Designing a minibinder for a serralysin C-terminal domain protein

The starting design is a 94-residue minibinder that sets its second helix and third strand against a surface made largely of loops. Its target is a peptidase M10 serralysin C-terminal domain-containing protein from Oscillatoriophycideae, possibly just one domain of it. Every structure and outcome here is computed, and none has been confirmed by experiment.

Target sequence: MTSGGNNTMTGGAGADQFWIASAEIPDSANIITDFFSGEDVIGIAGLGIGFDDLTITDGDLGAVISANGSDLAIVTNLSADLVANQDYFVFV

Starting binder sequence: SPEDAAALKKIAAKVAPGIKKVVKEDAGVDVDIDDIKATAKPGNKIEVVITPDTKDKAKLQKVQVAADKYLVKVKKANPVVKKVAQKVTPKNSS

Here is the predicted structure of the unmutated complex.
Amino acid sequence: MTSGGNNTMTGGAGADQFWIASAEIPDSANIITDFFSGEDVIGIAGLGIGFDDLTITDGDLGAVISANGSDLAIVTNLSADLVANQDYFVFV
Amino acid sequence: SPEDAAALKKIAAKVAPGIKKVVKEDAGVDVDIDDIKATAKPGNKIEVVITPDTKDKAKLQKVQVAADKYLVKVKKANPVVKKVAQKVTPKNSS
């Protein structure tokens, strides 16, 4: 049971699910190092939000995924345009 | 607008060769030009689908990064392009 952010996430081989929030906004953004749009997804659980509630912007390290003014994750080396695709997100 | 759609179509036609070049240079993956599809879509959008002939996720990720970097430059150079989208998937994964 993770309490918050600042976790570096490397999925490696195979399809991965990167859960960047679970019931609470993390204290600081999680870092996704190897997101692959062809088979990976980014998960957001228990916040009662959907894709349209996210702000995805270009940051210094990569795309920054934010909700309600708080950064949930940074997807390194990828642009916000790439990451800002509803199909890459799962909300529960 | 019809004018924007025609302009995007011209830009999209140059994207596939550009992607092939940068993917080979930056990712070391030689993707067949027929496996790179760049299409102008409504909303001033260019969609790119790249299907490299490899299942190596590390190589596929490098292709994704190289293609993304190129498409950022395309969008910056061509303000009529409002959105770019890309997908990289192994050729044999369908």

Along the binder's second helix, Lys57 forms salt bridges with target Asp16 and Asp40, while Leu60, Gln61 and Gln64 gather around target Phe36. Farther on, binder Asp68 hydrogen-bonds to target Ser79, and binder Lys75 pairs with target Asp81. The third strand adds contacts through Gln86, Lys87 and Val88. All mutations are in the binder, and each mutant is built on and compared with the reference, the best design so far.

What happens when K57F, D68T and K83R are made together?

Prediction: The mutant ranks far lower, with no reliable placement on the target. Phenylalanine cannot reproduce lysine's salt bridges or its hydrogen bonds to the backbone of target Gly12 and Gly14. That is a plausible cause, though the other mutations may contribute.

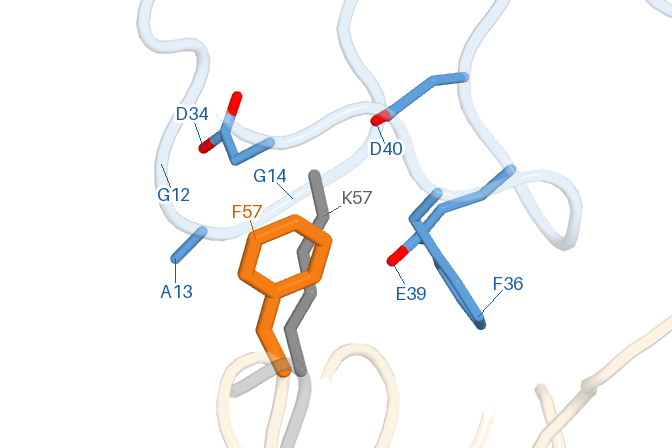
K57F is overlaid on the reference pose near target Phe36 and Asp40, with the old side chain gray, the new one orange and target residues blue. Here and below, any dashes link polar atoms that lie close in one sampled model; the discussion ignores those that don't recur across predictions.

How does the binder fare with Q64R, K75R and K87E?

Prediction: The set is computed to be strongly unfavorable, and no dependable pose emerges. Binder Gln64 hydrogen-bonds to target Phe35 and Ser37, in a space that may not suit the longer, charged arginine. K87E also brings negative charge toward an acidic target.

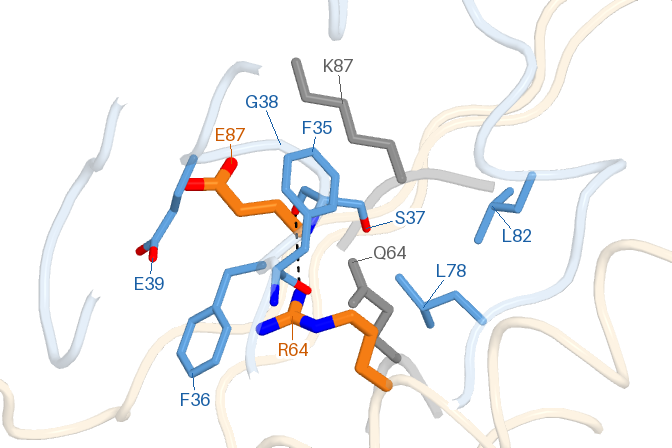
Q64R and K87E appear with target Phe35, Phe36, Ser37 and Gly38.

What do the aromatic substitutions L60F and K75Y do in the second helix?

Prediction: They are expected to destabilize the complex greatly, leaving its arrangement uncertain. Tyrosine gives up the charge that pairs with target Asp81, and phenylalanine may crowd the spot where leucine meets target Phe36.

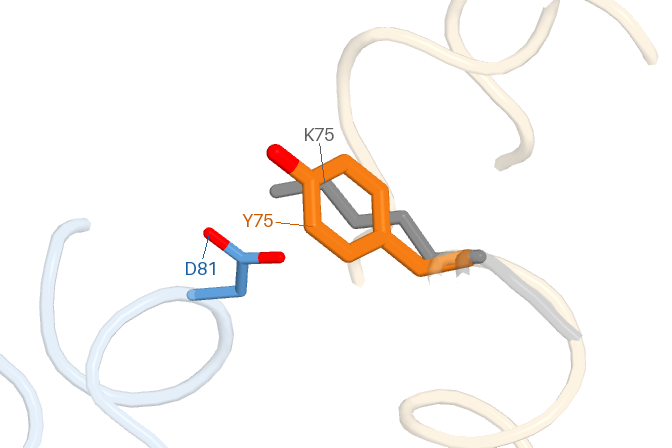
K75Y is overlaid on the reference pose beside target Asp81.

Where does a mutant with the loop changes I33V and D34K and the strand change Q86N land?

Prediction: It ranks far higher and becomes the reference. Neither loop position has a lasting target contact. The shorter Asn86 loses a backbone hydrogen bond to target Tyr88 and only grazes target Ser37 and Leu82, but binder Lys83 now rests against target Asp81, which also hydrogen-bonds to the backbone of binder Val84. Binder Gln61 takes over Gln64's bond to target Phe35. The strand may be settling more comfortably, though no single mutation can be credited.

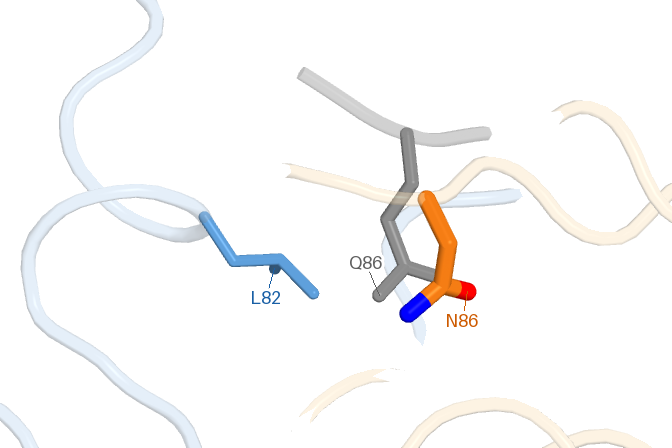
Q86N is shown beside target Leu82.

What follows from D68L and V84R?

Prediction: The pair is predicted to be very harmful, with no clear binding pose. Leucine cannot replace aspartate's hydrogen bonds to the side chain and backbone of target Ser79, and arginine may disturb the strand beside target Asp81.

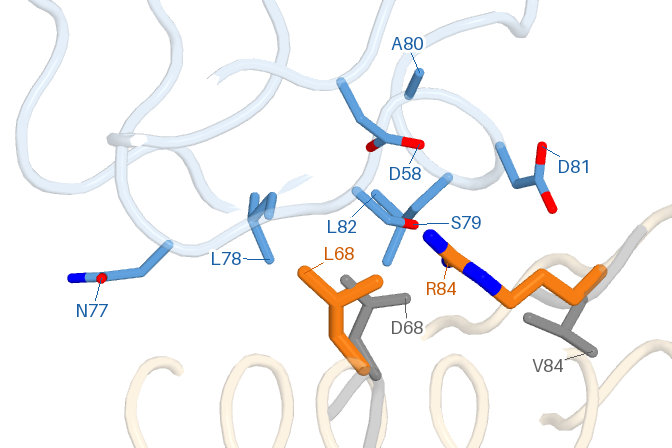
D68L and V84R are overlaid on the reference pose near target Ser79 and Asp81.

How about D68Y with K83E and V88M?

Prediction: This mutant ranks far lower and cannot be placed reliably. Tyrosine may be too bulky for the site at target Ser79, while glutamate at binder position 83 could repel target Asp81.

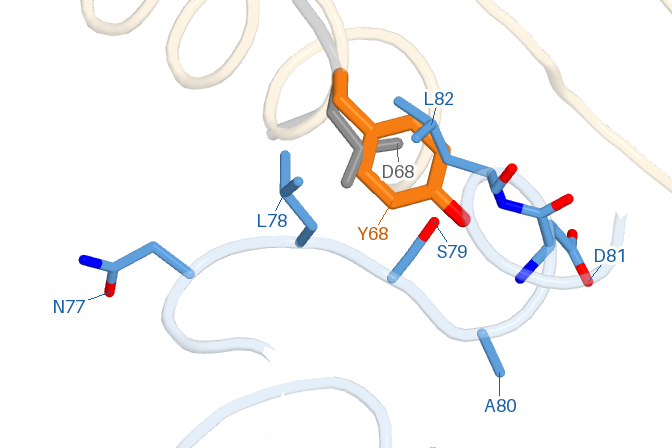
D68Y is overlaid on the reference pose near target Leu78, Ser79 and Leu82.

What is the effect of D68A, V72G and K82R?

Prediction: It is computed to be highly unfavorable, and the pose is unresolved. Alanine is small, so lost hydrogen bonding to target Ser79 is a likelier common thread than bulk at binder position 68. Glycine may also loosen the helix.

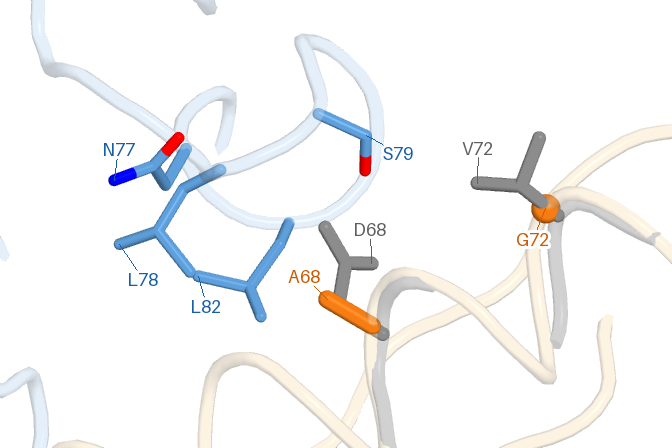
D68A and V72G are overlaid on the reference pose near target Ser79 and Leu82.

How do K57N, V65E and V84H compare with the reference?

Prediction: They rank far lower, without a trustworthy pose. Asparagine is polar but short and neutral, so it probably cannot stand in for lysine at target Asp16 and Asp40. V65E also puts a charge where valine touches target Asn77.

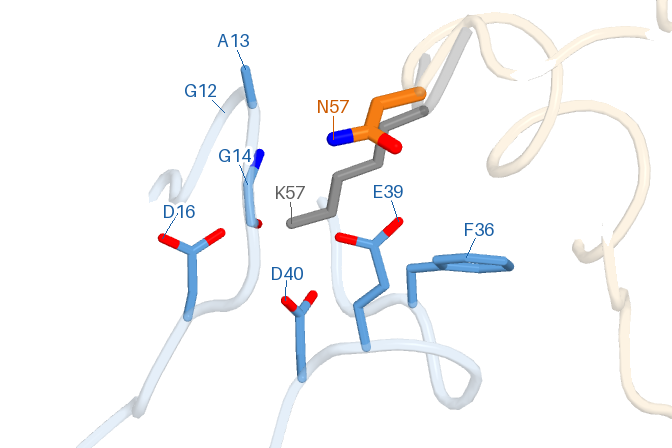
K57N is overlaid on the reference pose near target Asp16 and Asp40.

What comes of K83N, N86D and V88T, all in the third strand?

Prediction: The mutant ranks lower. Binder Thr88 keeps the contact with target Phe36 and adds backbone hydrogen bonds to target Ser37 and Gly38, and binder Asp86 leans on target Leu82. However, binder positions 83 and 84 let go of target Asp81, which may outweigh those gains.

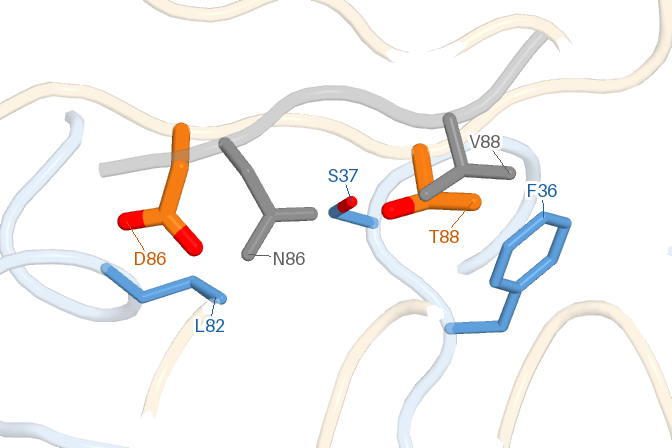
V88T and N86D appear with target Phe36, Ser37 and Leu82.

Do Q61T and K82H change the ranking?

Prediction: The mutant ranks much lower, and its placement is uncertain. Binder Gln61 lies against target Asp34 and Phe36 and hydrogen-bonds to the backbone of target Phe35, which threonine may be too short to reach. Binder Lys82 has only a glancing contact to lose.

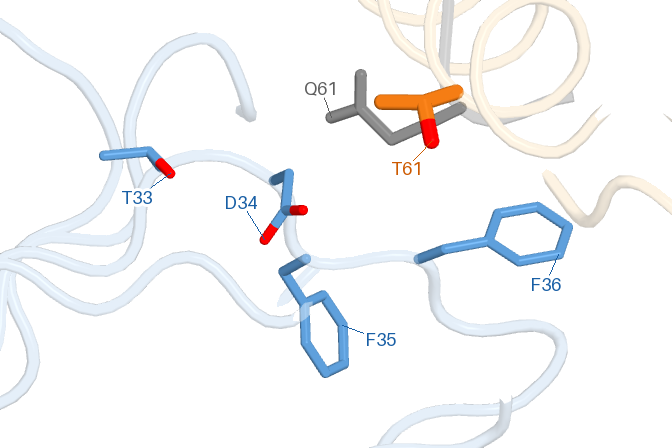
Q61T is overlaid on the reference pose near target Asp34, Phe35 and Phe36.

What if valines turn polar through V65T and V84N?

Prediction: The change is computed to be unfavorable. Threonine only brushes target Asn77, where valine makes firmer contact. Binder Asn84 keeps the backbone bond to target Asp81, but binder Lys83 loses its contact there. Looser packing at either site could explain the result.

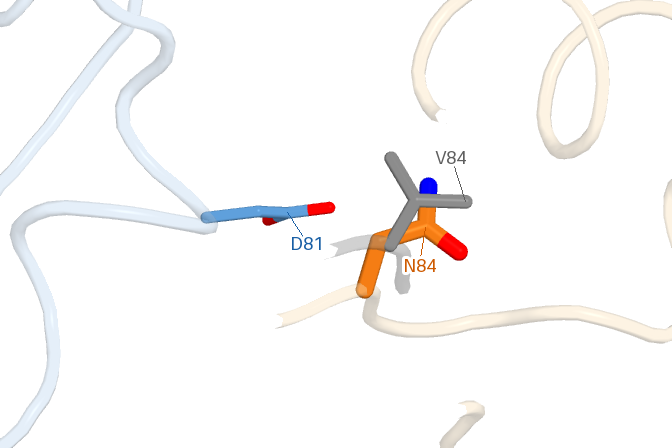
V84N is shown beside target Asp81.

How does the complex respond to K57T, K82Q and V84T?

Prediction: These mutations are expected to destabilize it severely, and no settled pose remains. Removing both lysines plausibly reduces attraction to the acidic target, and threonine cannot form salt bridges with target Asp16 and Asp40.

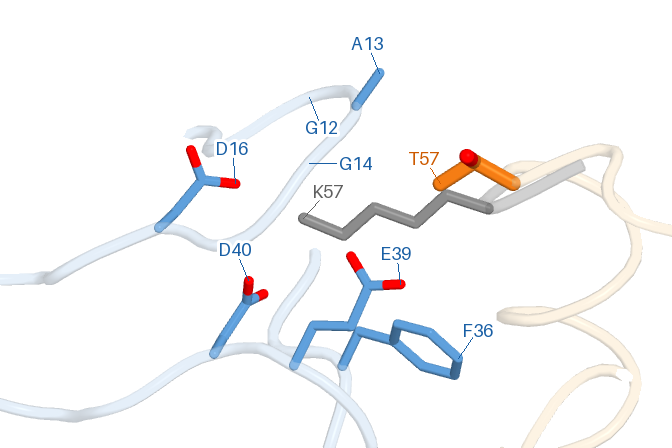
K57T appears with target Asp16, Phe36 and Asp40.

What do Q64R, D68S and K83R do together?

Prediction: They are predicted to be very harmful, giving no reliable pose. Serine can hydrogen-bond but lacks aspartate's charge and reach toward target Ser79, and arginine may fit poorly at target Ser37. Their effects cannot be separated.

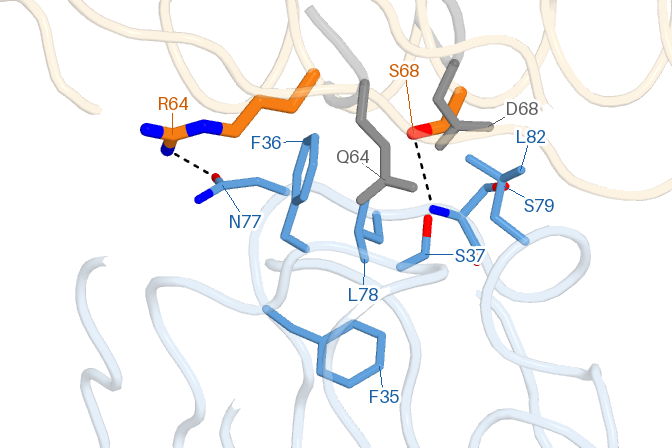
D68S and Q64R appear with target Ser37, Leu78, Ser79 and Leu82.

Where do Y70H in the second helix and K82A in a loop leave the design?

Prediction: It ranks higher, and both mutations join the reference. Binder position 70 has no lasting target contact, and position 82 still only skims target Asp81. Elsewhere, binder Lys57 gains contact with target Glu39, and target Leu78 meets binder Val65 and Asp68 in place of Gln64. The benefit may therefore be indirect.

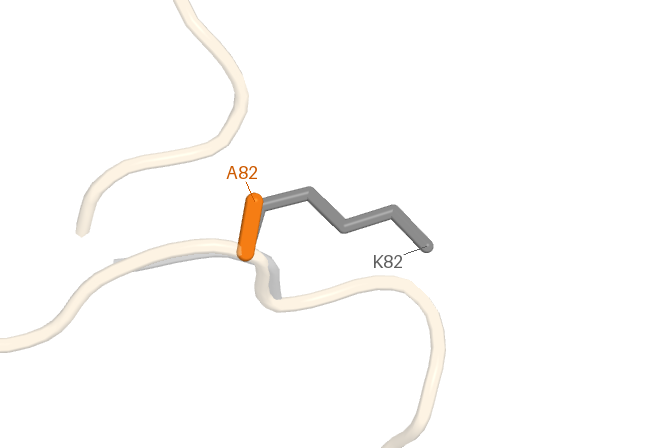
K82A is shown with no target residue close enough to draw.

What results from Q64W, K83H and V84H?

Prediction: The combination is computed to be strongly unfavorable. Tryptophan spreads across target Phe35, Phe36, Ser37, Leu78, Leu82 and Tyr88, and both histidines hydrogen-bond to target Asp81. Yet glutamine's hydrogen bonds to target Ser37 disappear, and broader contact may not mean a better fit.

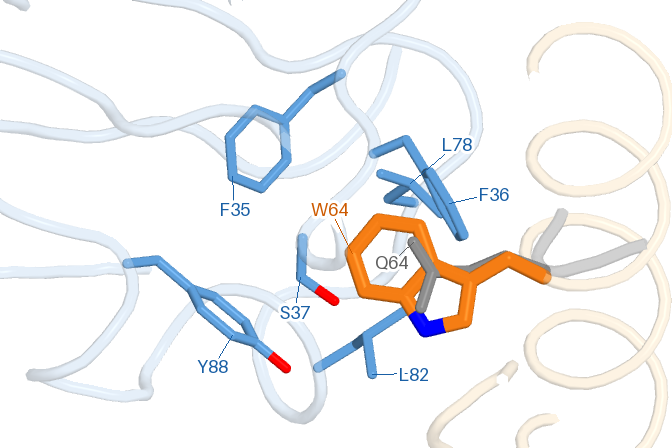
Q64W is shown among target Phe36, Ser37, Leu82 and Tyr88.

How do the glutamates of K57E and V65E fare?

Prediction: The mutant ranks far lower and has no convincing pose. Reversing the charge at binder position 57 probably turns attraction into repulsion near target Asp16, Glu39 and Asp40. V65E also removes a nonpolar partner for target Leu78.

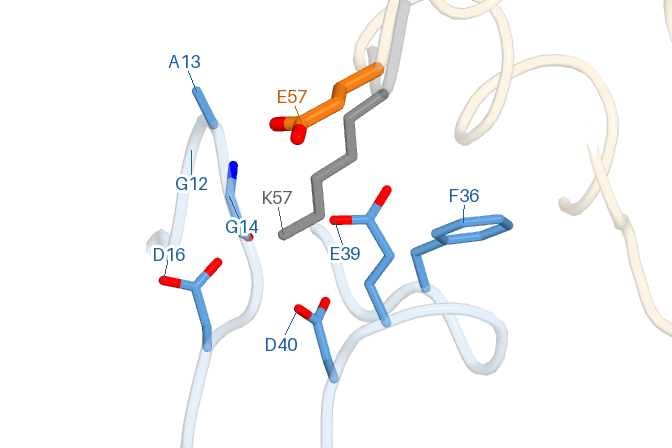
K57E is overlaid on the reference pose near target Asp16, Glu39 and Asp40.

What about L60V, Q64Y and K87M?

Prediction: They are predicted to be very harmful. Valine still touches target Phe36, tyrosine keeps the hydrogen bonds to target Ser37, and methionine stays peripheral. Binder Gln61, however, loses its bond to target Phe35, and binder Lys57 shifts its contacts. Bonding to target Ser37 thus seems insufficient, and size may also matter at binder position 64.

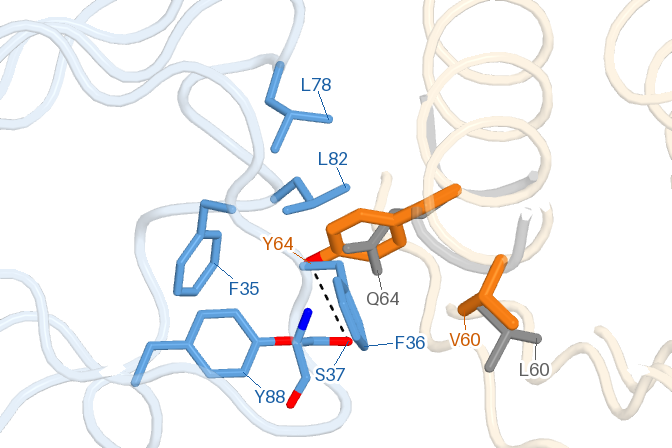
Q64Y and L60V appear with target Phe35, Phe36, Ser37 and Leu82.

What happens with K41G in the first strand, T51K in a loop and A77E in the second helix?

Prediction: The set is computed to be favorable and is carried forward as the reference. None of these positions touches the target consistently before or after, so the contacts do not explain the gain.

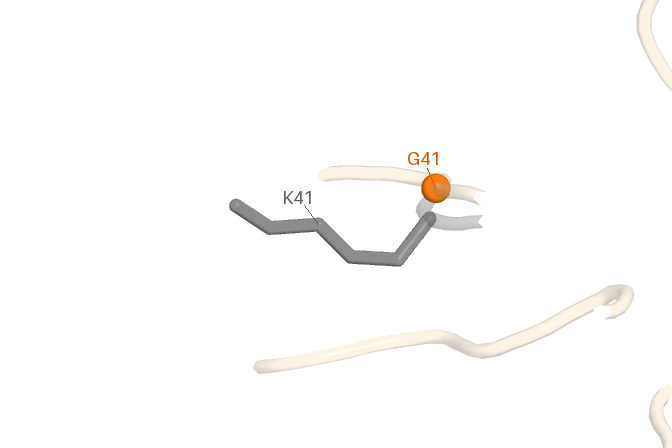
K41G is shown with no target residue close enough to draw.

What does V84K do alongside N86Q, which restores the starting glutamine?

Prediction: The pair ranks far lower. Binder Lys84 hydrogen-bonds to target Ser79 and touches target Asp81, and binder Gln86 again rests on target Leu82. But target Asp81 loses the strand's backbone bond and its contact with binder Lys83, again suggesting that this arrangement matters.

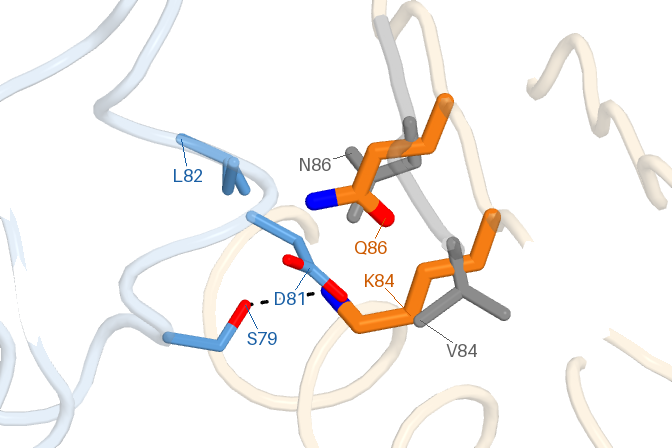
V84K and N86Q appear with target Ser79, Asp81 and Leu82.

The best design overall carries I33V, D34K, K41G, T51K, Y70H, A77E, K82A and Q86N. It ranks far higher than the start, and its interface is predicted with confidence.

Final binder sequence: SPEDAAALKKIAAKVAPGIKKVVKEDAGVDVDVKDIKATAGPGNKIEVVIKPDTKDKAKLQKVQVAADKHLVKVKKENPVVAKVANKVTPKNSS

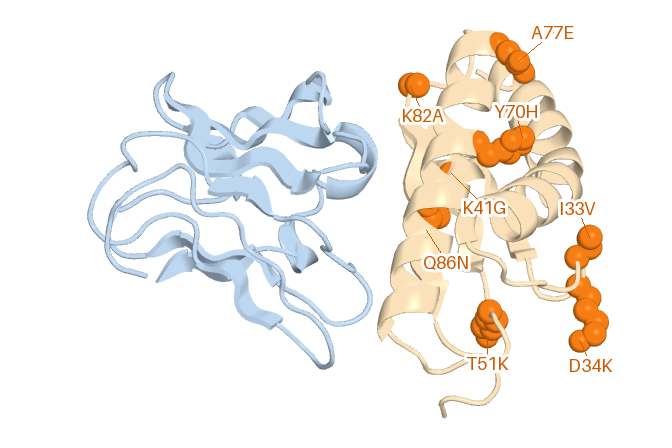
The final complex shows the target in pale blue and the binder in pale orange, with side chains that differ from the start as orange spheres.

Because every mutant combines mutations, the preferences at single positions are inferences. The predictions favor a binder helix with a long, positive side chain, Lys57, facing target Asp16 and Asp40. Around target Phe36 they favor the binder's nonpolar Leu60 and Val88, with Gln61 and Gln64 supplying slim amides that hydrogen-bond to target Phe35 and Ser37. Binder Val65 offers nonpolar contact at target Asn77 and Leu78, and binder Asp68 accepts hydrogen bonds from target Ser79. Target Asp81 is best met by binder Lys75, Lys83 and the backbone of Val84.

The predictions disfavor removing the positive charge at binder position 57, shortening Gln61, enlarging Gln64, making Val65 polar, replacing Asp68 or pulling the third strand away from target Asp81. They favor keeping this core intact and varying positions at its edge or outside the interface.